# Substitutions in a nanobody modelled against a DUF669 domain-containing protein

Target, a DUF669 domain-containing protein from Eubacteriales: MDNMKEMRNKVQDGKYDLTLEVAESAYFNTYDDVDTKSGEDLVRNYLRSNSDDACFNDIKINYNKNRHTVRVTAELNYSGNEHKDYSNRGRLM

Starting nanobody, numbered sequentially along the chain: EVQLVESGGGLVQAGGSLRLSCVASGIKSRLKSVAWYRQPPGNERDWVATIGKRNIYYADSVKGRFTVSRDNAKNTLYLQMNSLEPEDTATYYCWDIRQQIWGQGTLVTVSS

This is the structural model for those sequences.
Amino acid sequence: MDNMKEMRNKVQDGKYDLTLEVAESAYFNTYDDVDTKSGEDLVRNYLRSNSDDACFNDIKINYNKNRHTVRVTAELNYSGNEHKDYSNRGRLM
Amino acid sequence: EVQLVESGGGLVQAGGSLRLSCVASGIKSRLKSVAWYRQPPGNERDWVATIGKRNIYYADSVKGRFTVSRDNAKNTLYLQMNSLEPEDTATYYCWDIRQQIWGQGTLVTVSS
Repeated sequence: MDNMKEMRNKVQDGKYDLTLEVAESAYFNTYDDVDTKSGEDLVRNYLRSNSDDACFNDIKINYNKNRHTVRVTAELNYSGNEHKDYSNRGRLM
Repeated sequence: EVQLVESGGGLVQAGGSLRLSCVASGIKSRLKSVAWYRQPPGNERDWVATIGKRNIYYADSVKGRFTVSRDNAKNTLYLQMNSLEPEDTATYYCWDIRQQIWGQGTLVTVSS
């Protein structure tokens, strides 16, 4: 069960701030700890499931224990996305 | 069915120490992602500490005074509380993050 909220805010042309908020139970069914690698994987899977071709960076992850939620933020970048971010970059995957 | 049972609460003087235990019982599930919360009289339940697989996190109000540990052989989570203050008076609860299960709580009273 995936209780996830998403928000995107445009920063400038081709750049957005992504926020994903997930219930702690859903997060910990997949991941063991709150760390950048897990946050990166969460964003990657989110983008893939939405057929979204953005590159992402600046992963930040925060666990709010009293709200029982995990929040991941990332910067999405569509500029220069002529296949080097999807097929040959591997570095984000 | 998993049940969490806290123990070790009681009355202690300010500056004293207590060690709480949280034992999972009723089935053979292992404690994995588990936390301590506390509820002061008349207030909301508030986060104290979390122990994950590799990392341990503490609320700012307890850093340096409280220590969480785990004994996997006994399937038990501990909370060592040192330098206790009257503001630490609360019912302390164990929380299984994955199962979303609370223990019944153990009362800690810190007197002046």

All structures and effects described here were predicted by computation, and none was confirmed by experiment.

## Tyrosine at 52, leucine at 53 and 97

Tyrosine in place of Gly52, with leucine in place of both Lys53 and Ile97, yielded a looser predicted binder than the starting design. In CDR2, Gly52 had grazed target Asp33 and Lys53 had formed a salt bridge with target Asp32. In CDR3, Ile97 had rested against target Glu24 and Phe28. The variant could not be placed reliably, so its contacts were unknown.

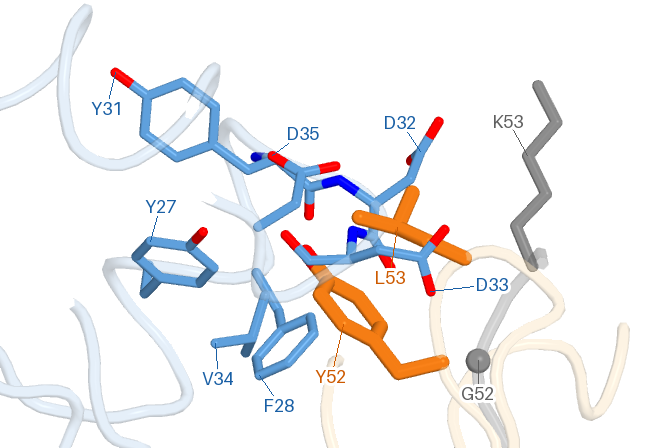
Leucine in place of Lys53 and tyrosine in place of Gly52, overlaid on the earlier pose near target Asp32 and Asp33, with old side chains gray, new ones orange and target residues blue. Here and below, any dashes link polar atoms that lie close in one sampled model; the description keeps to bonds found in a majority of the models.

## Threonine at 53, aspartate at 55, valine at 57

Relative to the starting design, threonine in place of Lys53, aspartate in place of Asn55 and valine in place of Tyr57 seemed to strongly disfavor the modelled complex. No dependable pose emerged. Asn55 and Tyr57 had only brushed target Asp33 and Val34, respectively. Removing a positive charge and adding a negative one beside this acidic loop may have contributed.

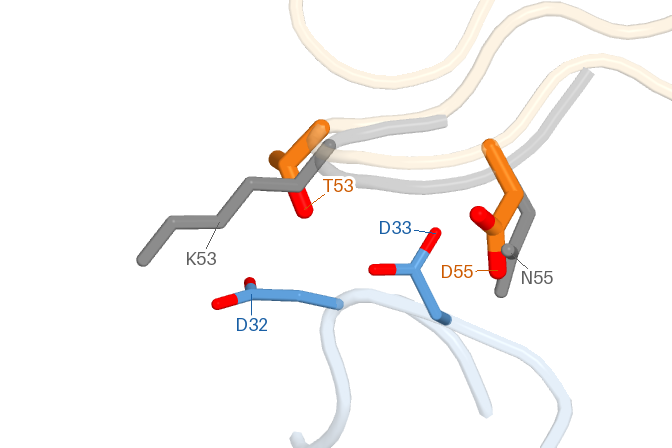
Threonine in place of Lys53 and aspartate in place of Asn55, overlaid on the earlier pose beside target Asp32 and Asp33.

## Tyrosine at 33, isoleucine at 100

For tyrosine in place of Ser33 and isoleucine in place of Gln100, the model indicated impaired binding. Ser33 in CDR1 had lain against target Phe28, while Gln100 in CDR3 had contacted target Ser25 and hydrogen-bonded to target Glu24. Tyrosine may have been too bulky beside the phenyl ring, but the pose was uncertain and the two effects were inseparable.

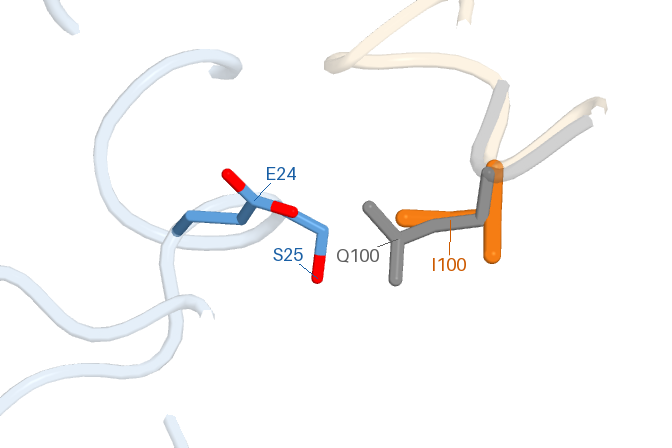
Isoleucine in place of Gln100, overlaid on the earlier pose beside target Glu24 and Ser25.

## Lysine at 57, histidine at 100

Lysine in place of Tyr57 and histidine in place of Gln100 gave a much looser predicted binder. The pair altered a marginal contact with target Val34 and the side chain bonded to target Glu24. Without a credible pose, neither substitution could be singled out.

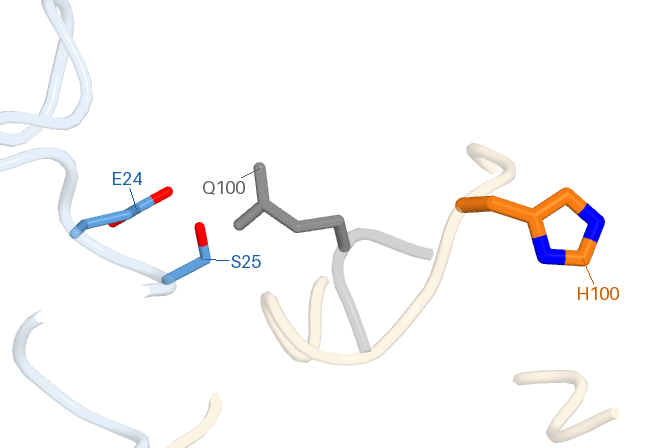
Histidine in place of Gln100, overlaid on the earlier pose beside target Glu24 and Ser25.

## Valine at 53, lysine at 54, glutamate at 95

Against the starting design, valine in place of Lys53, lysine in place of Arg54 and glutamate in place of Trp95 appeared highly unfavorable to the predicted complex. Arg54 had bonded to target Asp33 through its backbone, and Trp95 in CDR3 had hydrogen-bonded to target Glu24 while lying against target His68. The new pose was unresolved. Valine could not retain the salt bridge to target Asp32, and glutamate might have repelled target Glu24.

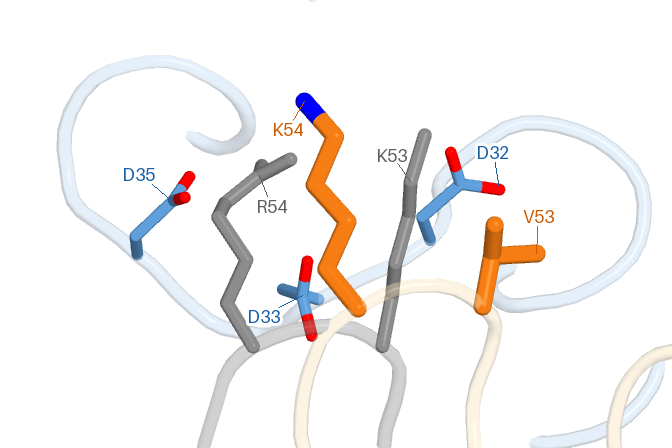
Valine in place of Lys53 and lysine in place of Arg54, with target Asp32, Asp33 and Asp35.

## Arginine at 100

The model returned improved binding for arginine in place of Gln100, and this variant became the current lead. Arginine kept the contact with target Ser25 but lost the hydrogen bond to target Glu24, so direct contacts did not explain the gain. Longer-range attraction to the acidic surface was one possibility.

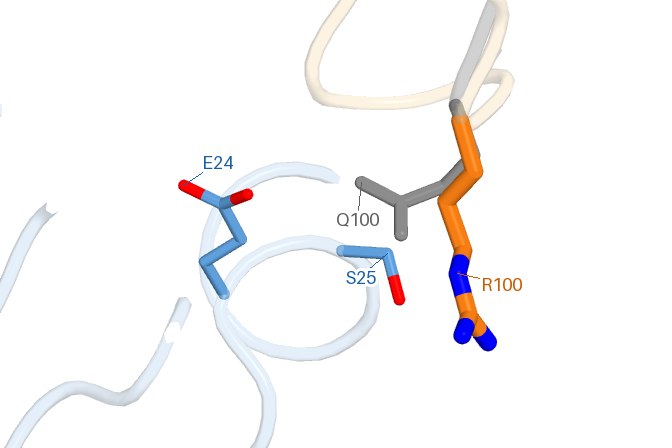
Arginine in place of Gln100, with target Glu24 and Ser25.

## Arginine at 53

Arginine in place of Lys53 produced a binder predicted to be about equivalent to the current lead, which was retained. Arginine preserved the packing and salt bridge with target Asp32, although the backbone hydrogen bond to target Asp33 disappeared. Either long, basic side chain apparently served here.

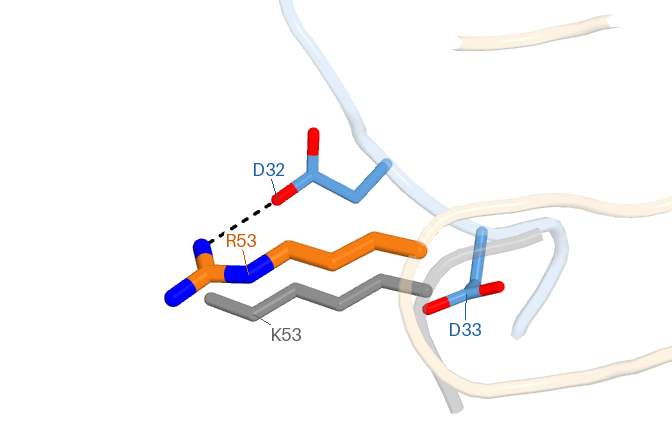
Arginine in place of Lys53, with target Asp32 and Asp33.

## Arginine at 53, aspartate at 57

Relative to the current lead, arginine in place of Lys53 with aspartate in place of Tyr57 seemed to favor the modelled complex, and both were carried forward. Position 57 exchanged a hydrogen bond to the backbone of target Val34 for a salt bridge with target Lys65, while binder Ser33 eased away from target Phe28. Arg53 behaved as before. Since it had been neutral alone, the gain most likely came from Asp57 and its new charge pair.

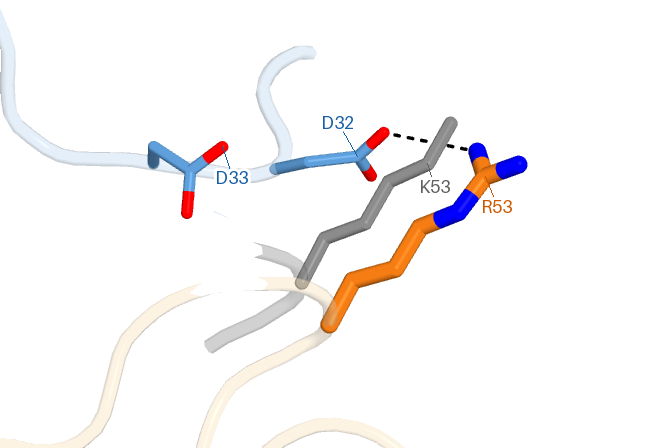
Arginine in place of Lys53, shown beside target Asp32 and Asp33.

## Proline at 54, tyrosine at 98

With proline in place of Arg54 and tyrosine in place of Arg98, the computed result was severely impaired binding. In the current lead, Arg54 had formed a salt bridge with target Asp33, and Arg98 in CDR3 had paired with target Asp32 while packing and hydrogen-bonding with target Phe28. Pro54 instead met target Phe28 and Tyr63, and Tyr98 met target Asn29. Binder Asp46, Asn55 and Ile97 also lost contacts, suggesting that the interface shifted once both charges were gone.

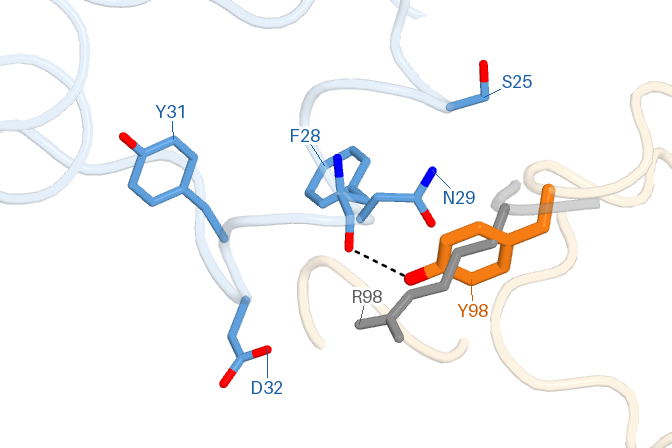
Tyrosine in place of Arg98, with target Phe28, Asn29 and Asp32.

## Tryptophan at 57

Tryptophan in place of Asp57 yielded a looser predicted binder than the current lead. The salt bridge to target Lys65 gave way to glancing contacts with target Asp33, Val34 and Lys65. This supported the inference that charge pairing mattered more than bulk at this position.

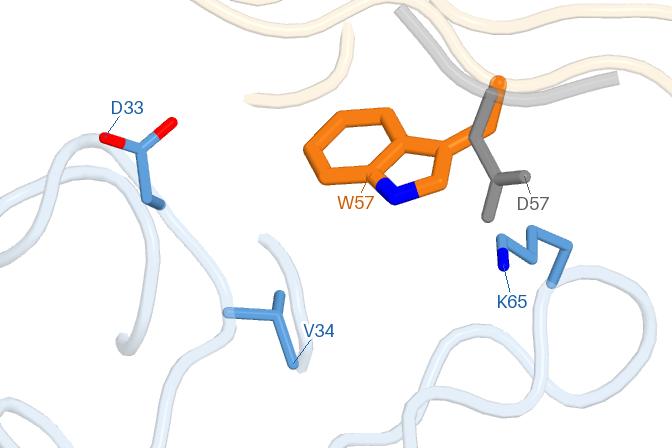
Tryptophan in place of Asp57, with target Asp33, Val34 and Lys65.

## Methionine at 97

Compared with the current lead, methionine in place of Ile97 seemed to disfavor complex formation sharply in the model. Isoleucine had fitted against target Glu24 and Phe28, whereas the variant had no trustworthy pose. Both residues are hydrophobic, so the compact, β-branched shape of isoleucine probably mattered.

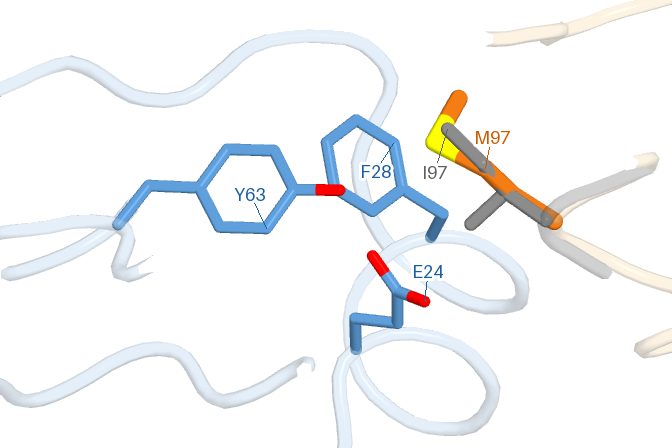
Methionine in place of Ile97, overlaid on the earlier pose near target Glu24, Phe28 and Tyr63.

## Threonine at 28 and 55, alanine at 33

For threonine in place of Lys28, alanine in place of Ser33 and threonine in place of Asn55, the model indicated improved binding, and all three entered the current lead. Binder position 28 in CDR1 made no stable contact before or after. Ala33 settled against target Phe28, which serine had only skimmed. Asn55 had already hydrogen-bonded to target Asp33, but Thr55 also packed against it and bonded through its backbone, as did the backbones of binder Arg53 and Arg54. CDR2 thus appeared to cradle this aspartate more closely, although no substitution was tested separately.

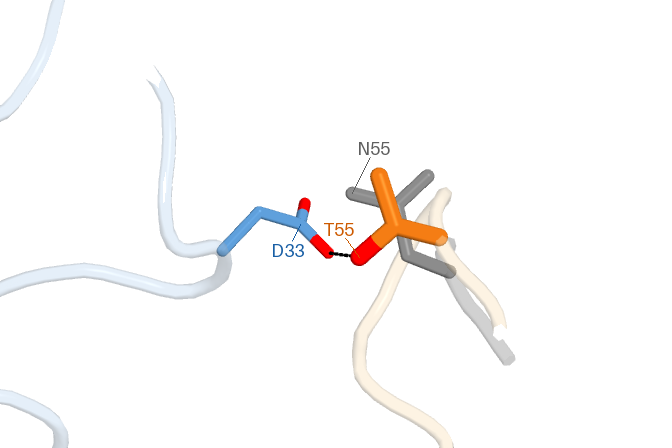
Threonine in place of Asn55, with target Asp33.

## Lysine at 54

Lysine in place of Arg54 gave a predicted binder on a par with the current lead and was not adopted. The hydrogen bond to target Asp33 persisted, as expected for a backbone interaction, and the positive charge was conserved.

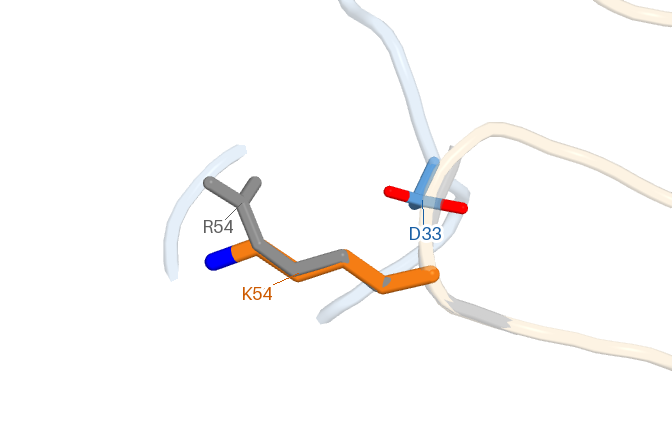
Lysine in place of Arg54, with target Asp33.

## Isoleucine at 50, alanine at 53, aspartate at 55

Relative to the current lead, isoleucine in place of Thr50, alanine in place of Arg53 and aspartate in place of Thr55 seemed to leave the modelled complex largely unaffected. None was kept. Ile50 in CDR2 packed against target Tyr63, which threonine had scarcely reached. Ala53 lost the salt bridge but still contacted target Asp32 and bonded to its backbone. Asp55 lost the side-chain hydrogen bond and brought like charge near target Asp33 and Asp35. Both positions retained their backbone bonds to target Asp33, which, with the added packing, may have offset the poorer electrostatics.

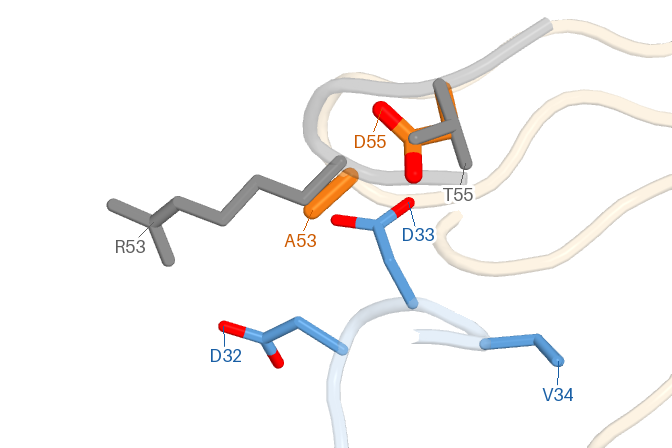
Alanine in place of Arg53 and aspartate in place of Thr55, with target Asp32, Asp33 and Val34.

## Aspartate at 52, tyrosine at 53

The prediction for aspartate in place of Gly52 and tyrosine in place of Arg53 was greatly impaired binding. Where glycine had lightly touched target Asp32 and Asp33, aspartate set a negative charge beside the latter. Tyr53 kept none of the arginine's contacts. Binder Arg54 and Thr55 lost their backbone bonds to target Asp33, and binder Ala33 left target Phe28. Repulsion or crowding may have displaced CDR2.

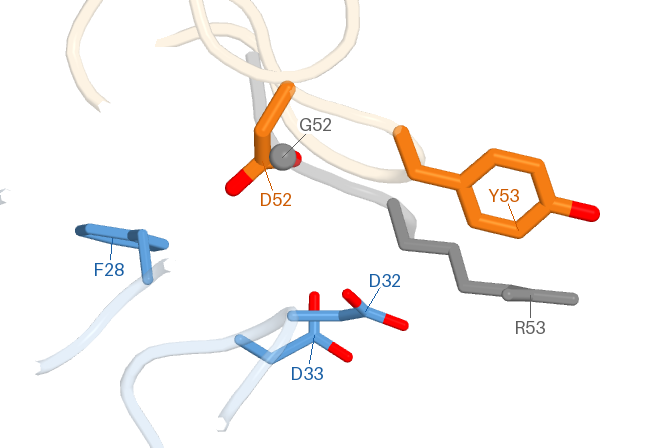
Aspartate in place of Gly52 and tyrosine in place of Arg53, with target Phe28, Asp32 and Asp33.

## Leucine at 33, histidine at 55 and 97

Leucine in place of Ala33, with histidine in place of both Thr55 and Ile97, yielded a far looser predicted binder. Leu33 still met target Phe28, but His55 only grazed target Asp33. His97 stayed against target Glu24 and traded contact with target Phe28 for a hydrogen bond to target Tyr63. Binder Arg53 loosened from the acidic loop, and framework Tyr37 stopped packing against target Lys65. The larger side chains may together have spoiled the fit.

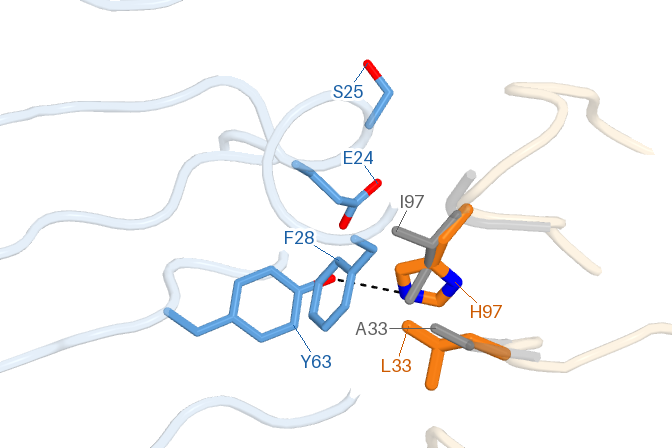
Histidine in place of Ile97 and leucine in place of Ala33, with target Glu24, Phe28 and Tyr63.

## Glycine at 29, methionine at 34

Against the current lead, glycine in place of binder Ser29 and methionine in place of binder Val34 appeared to favor the predicted complex, and both were carried forward. Neither CDR1 position touched the target consistently before or after, so contacts offered no explanation. An indirect effect on loop conformation was conceivable.

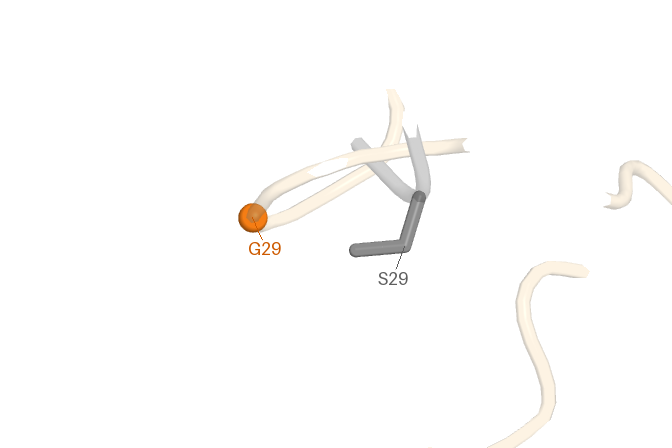
Glycine in place of Ser29, with the earlier binder overlaid on the new pose and no target residue close enough to be drawn.

## Isoleucine at 33

The model returned impaired binding for isoleucine in place of Ala33. Contact with target Phe28 remained, but binder Arg53 lost its backbone bonds to target Asp32 and Asp33, and binder Arg54 lost its own to the latter. The bulkier residue may have propped CDR2 away from the target, consistent with the earlier variants carrying tyrosine or leucine here.

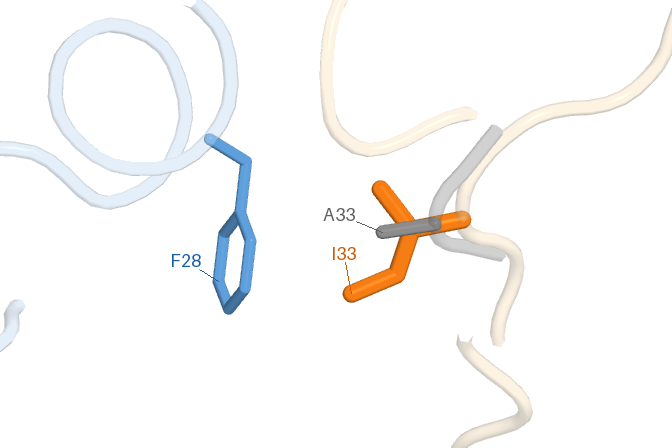
Isoleucine in place of Ala33, with target Phe28.

## Tyrosine at 54, asparagine at 57, leucine at 98

Tyrosine in place of Arg54, asparagine in place of Asp57 and leucine in place of Arg98 produced a much looser predicted binder. Arg54 had formed salt bridges with target Asp33 and Asp35 and a backbone bond to the former, whereas tyrosine merely leaned on target Asp32. Asn57 lost the pairing with target Lys65. Leu98 contacted target Phe28 and Asn29 but lacked arginine's hydrogen bond to the latter. Binder Ala33 and Arg53 also lost contacts. Diminished charge complementarity was a plausible shared cause.

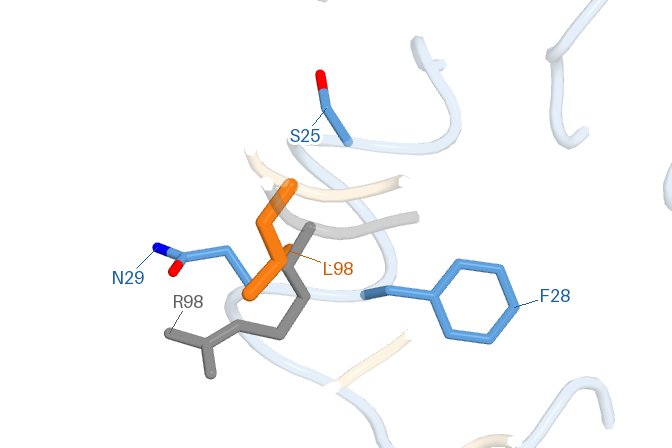
Leucine in place of Arg98, with target Ser25, Phe28 and Asn29.

## The final design and the preferences of the target

The best design carried Thr28, Gly29, Ala33, Met34, Arg53, Thr55, Asp57 and Arg100. It had a confidently modelled interface and was predicted to bind far better than the starting nanobody.

Final sequence: EVQLVESGGGLVQAGGSLRLSCVASGITGRLKAMAWYRQPPGNERDWVATIGRRTIDYADSVKGRFTVSRDNAKNTLYLQMNSLEPEDTATYYCWDIRQRIWGQGTLVTVSS

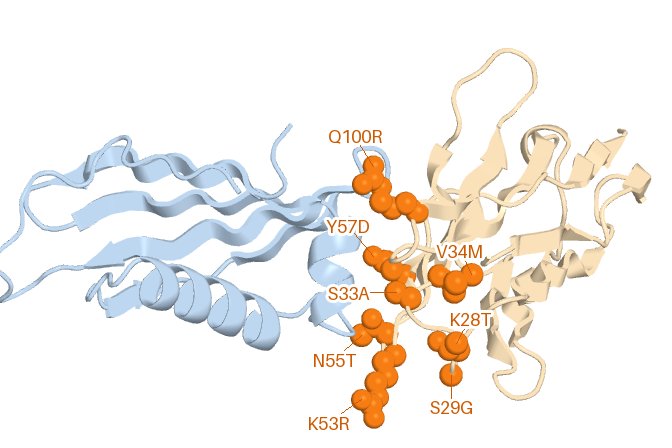
The final complex, with the target pale blue, the binder pale orange and side chains that differ from the start as orange spheres.

At the target's acidic loop of Asp32, Asp33 and Asp35, the predictions favored a CDR2 close enough to hydrogen-bond through the backbone of positions 53 to 55. Arginine or lysine suited 53 and 54, and the small, polar threonine suited 55, although alanine at 53 and aspartate at 55 were tolerated alongside Ile50. Position 57 was best served by a negative charge facing target Lys65.

Around target Phe28, the predictions favored a small residue at binder position 33, isoleucine at 97 and arginine at 98, with another arginine at 100 beside target Ser25. Binder Trp95 spanned target Glu24 and His68. Framework Tyr37, Asp46, Trp47 and Trp102 covered the patch of target Lys65, Asn66 and His68, but were never varied.

The clearest changes to avoid, each computed alone, were isoleucine at 33, tryptophan at 57 and methionine at 97. Combined substitutions also argued, less directly, against replacing Gly52, placing large uncharged residues at 53 to 55, or giving up Trp95 or Arg98.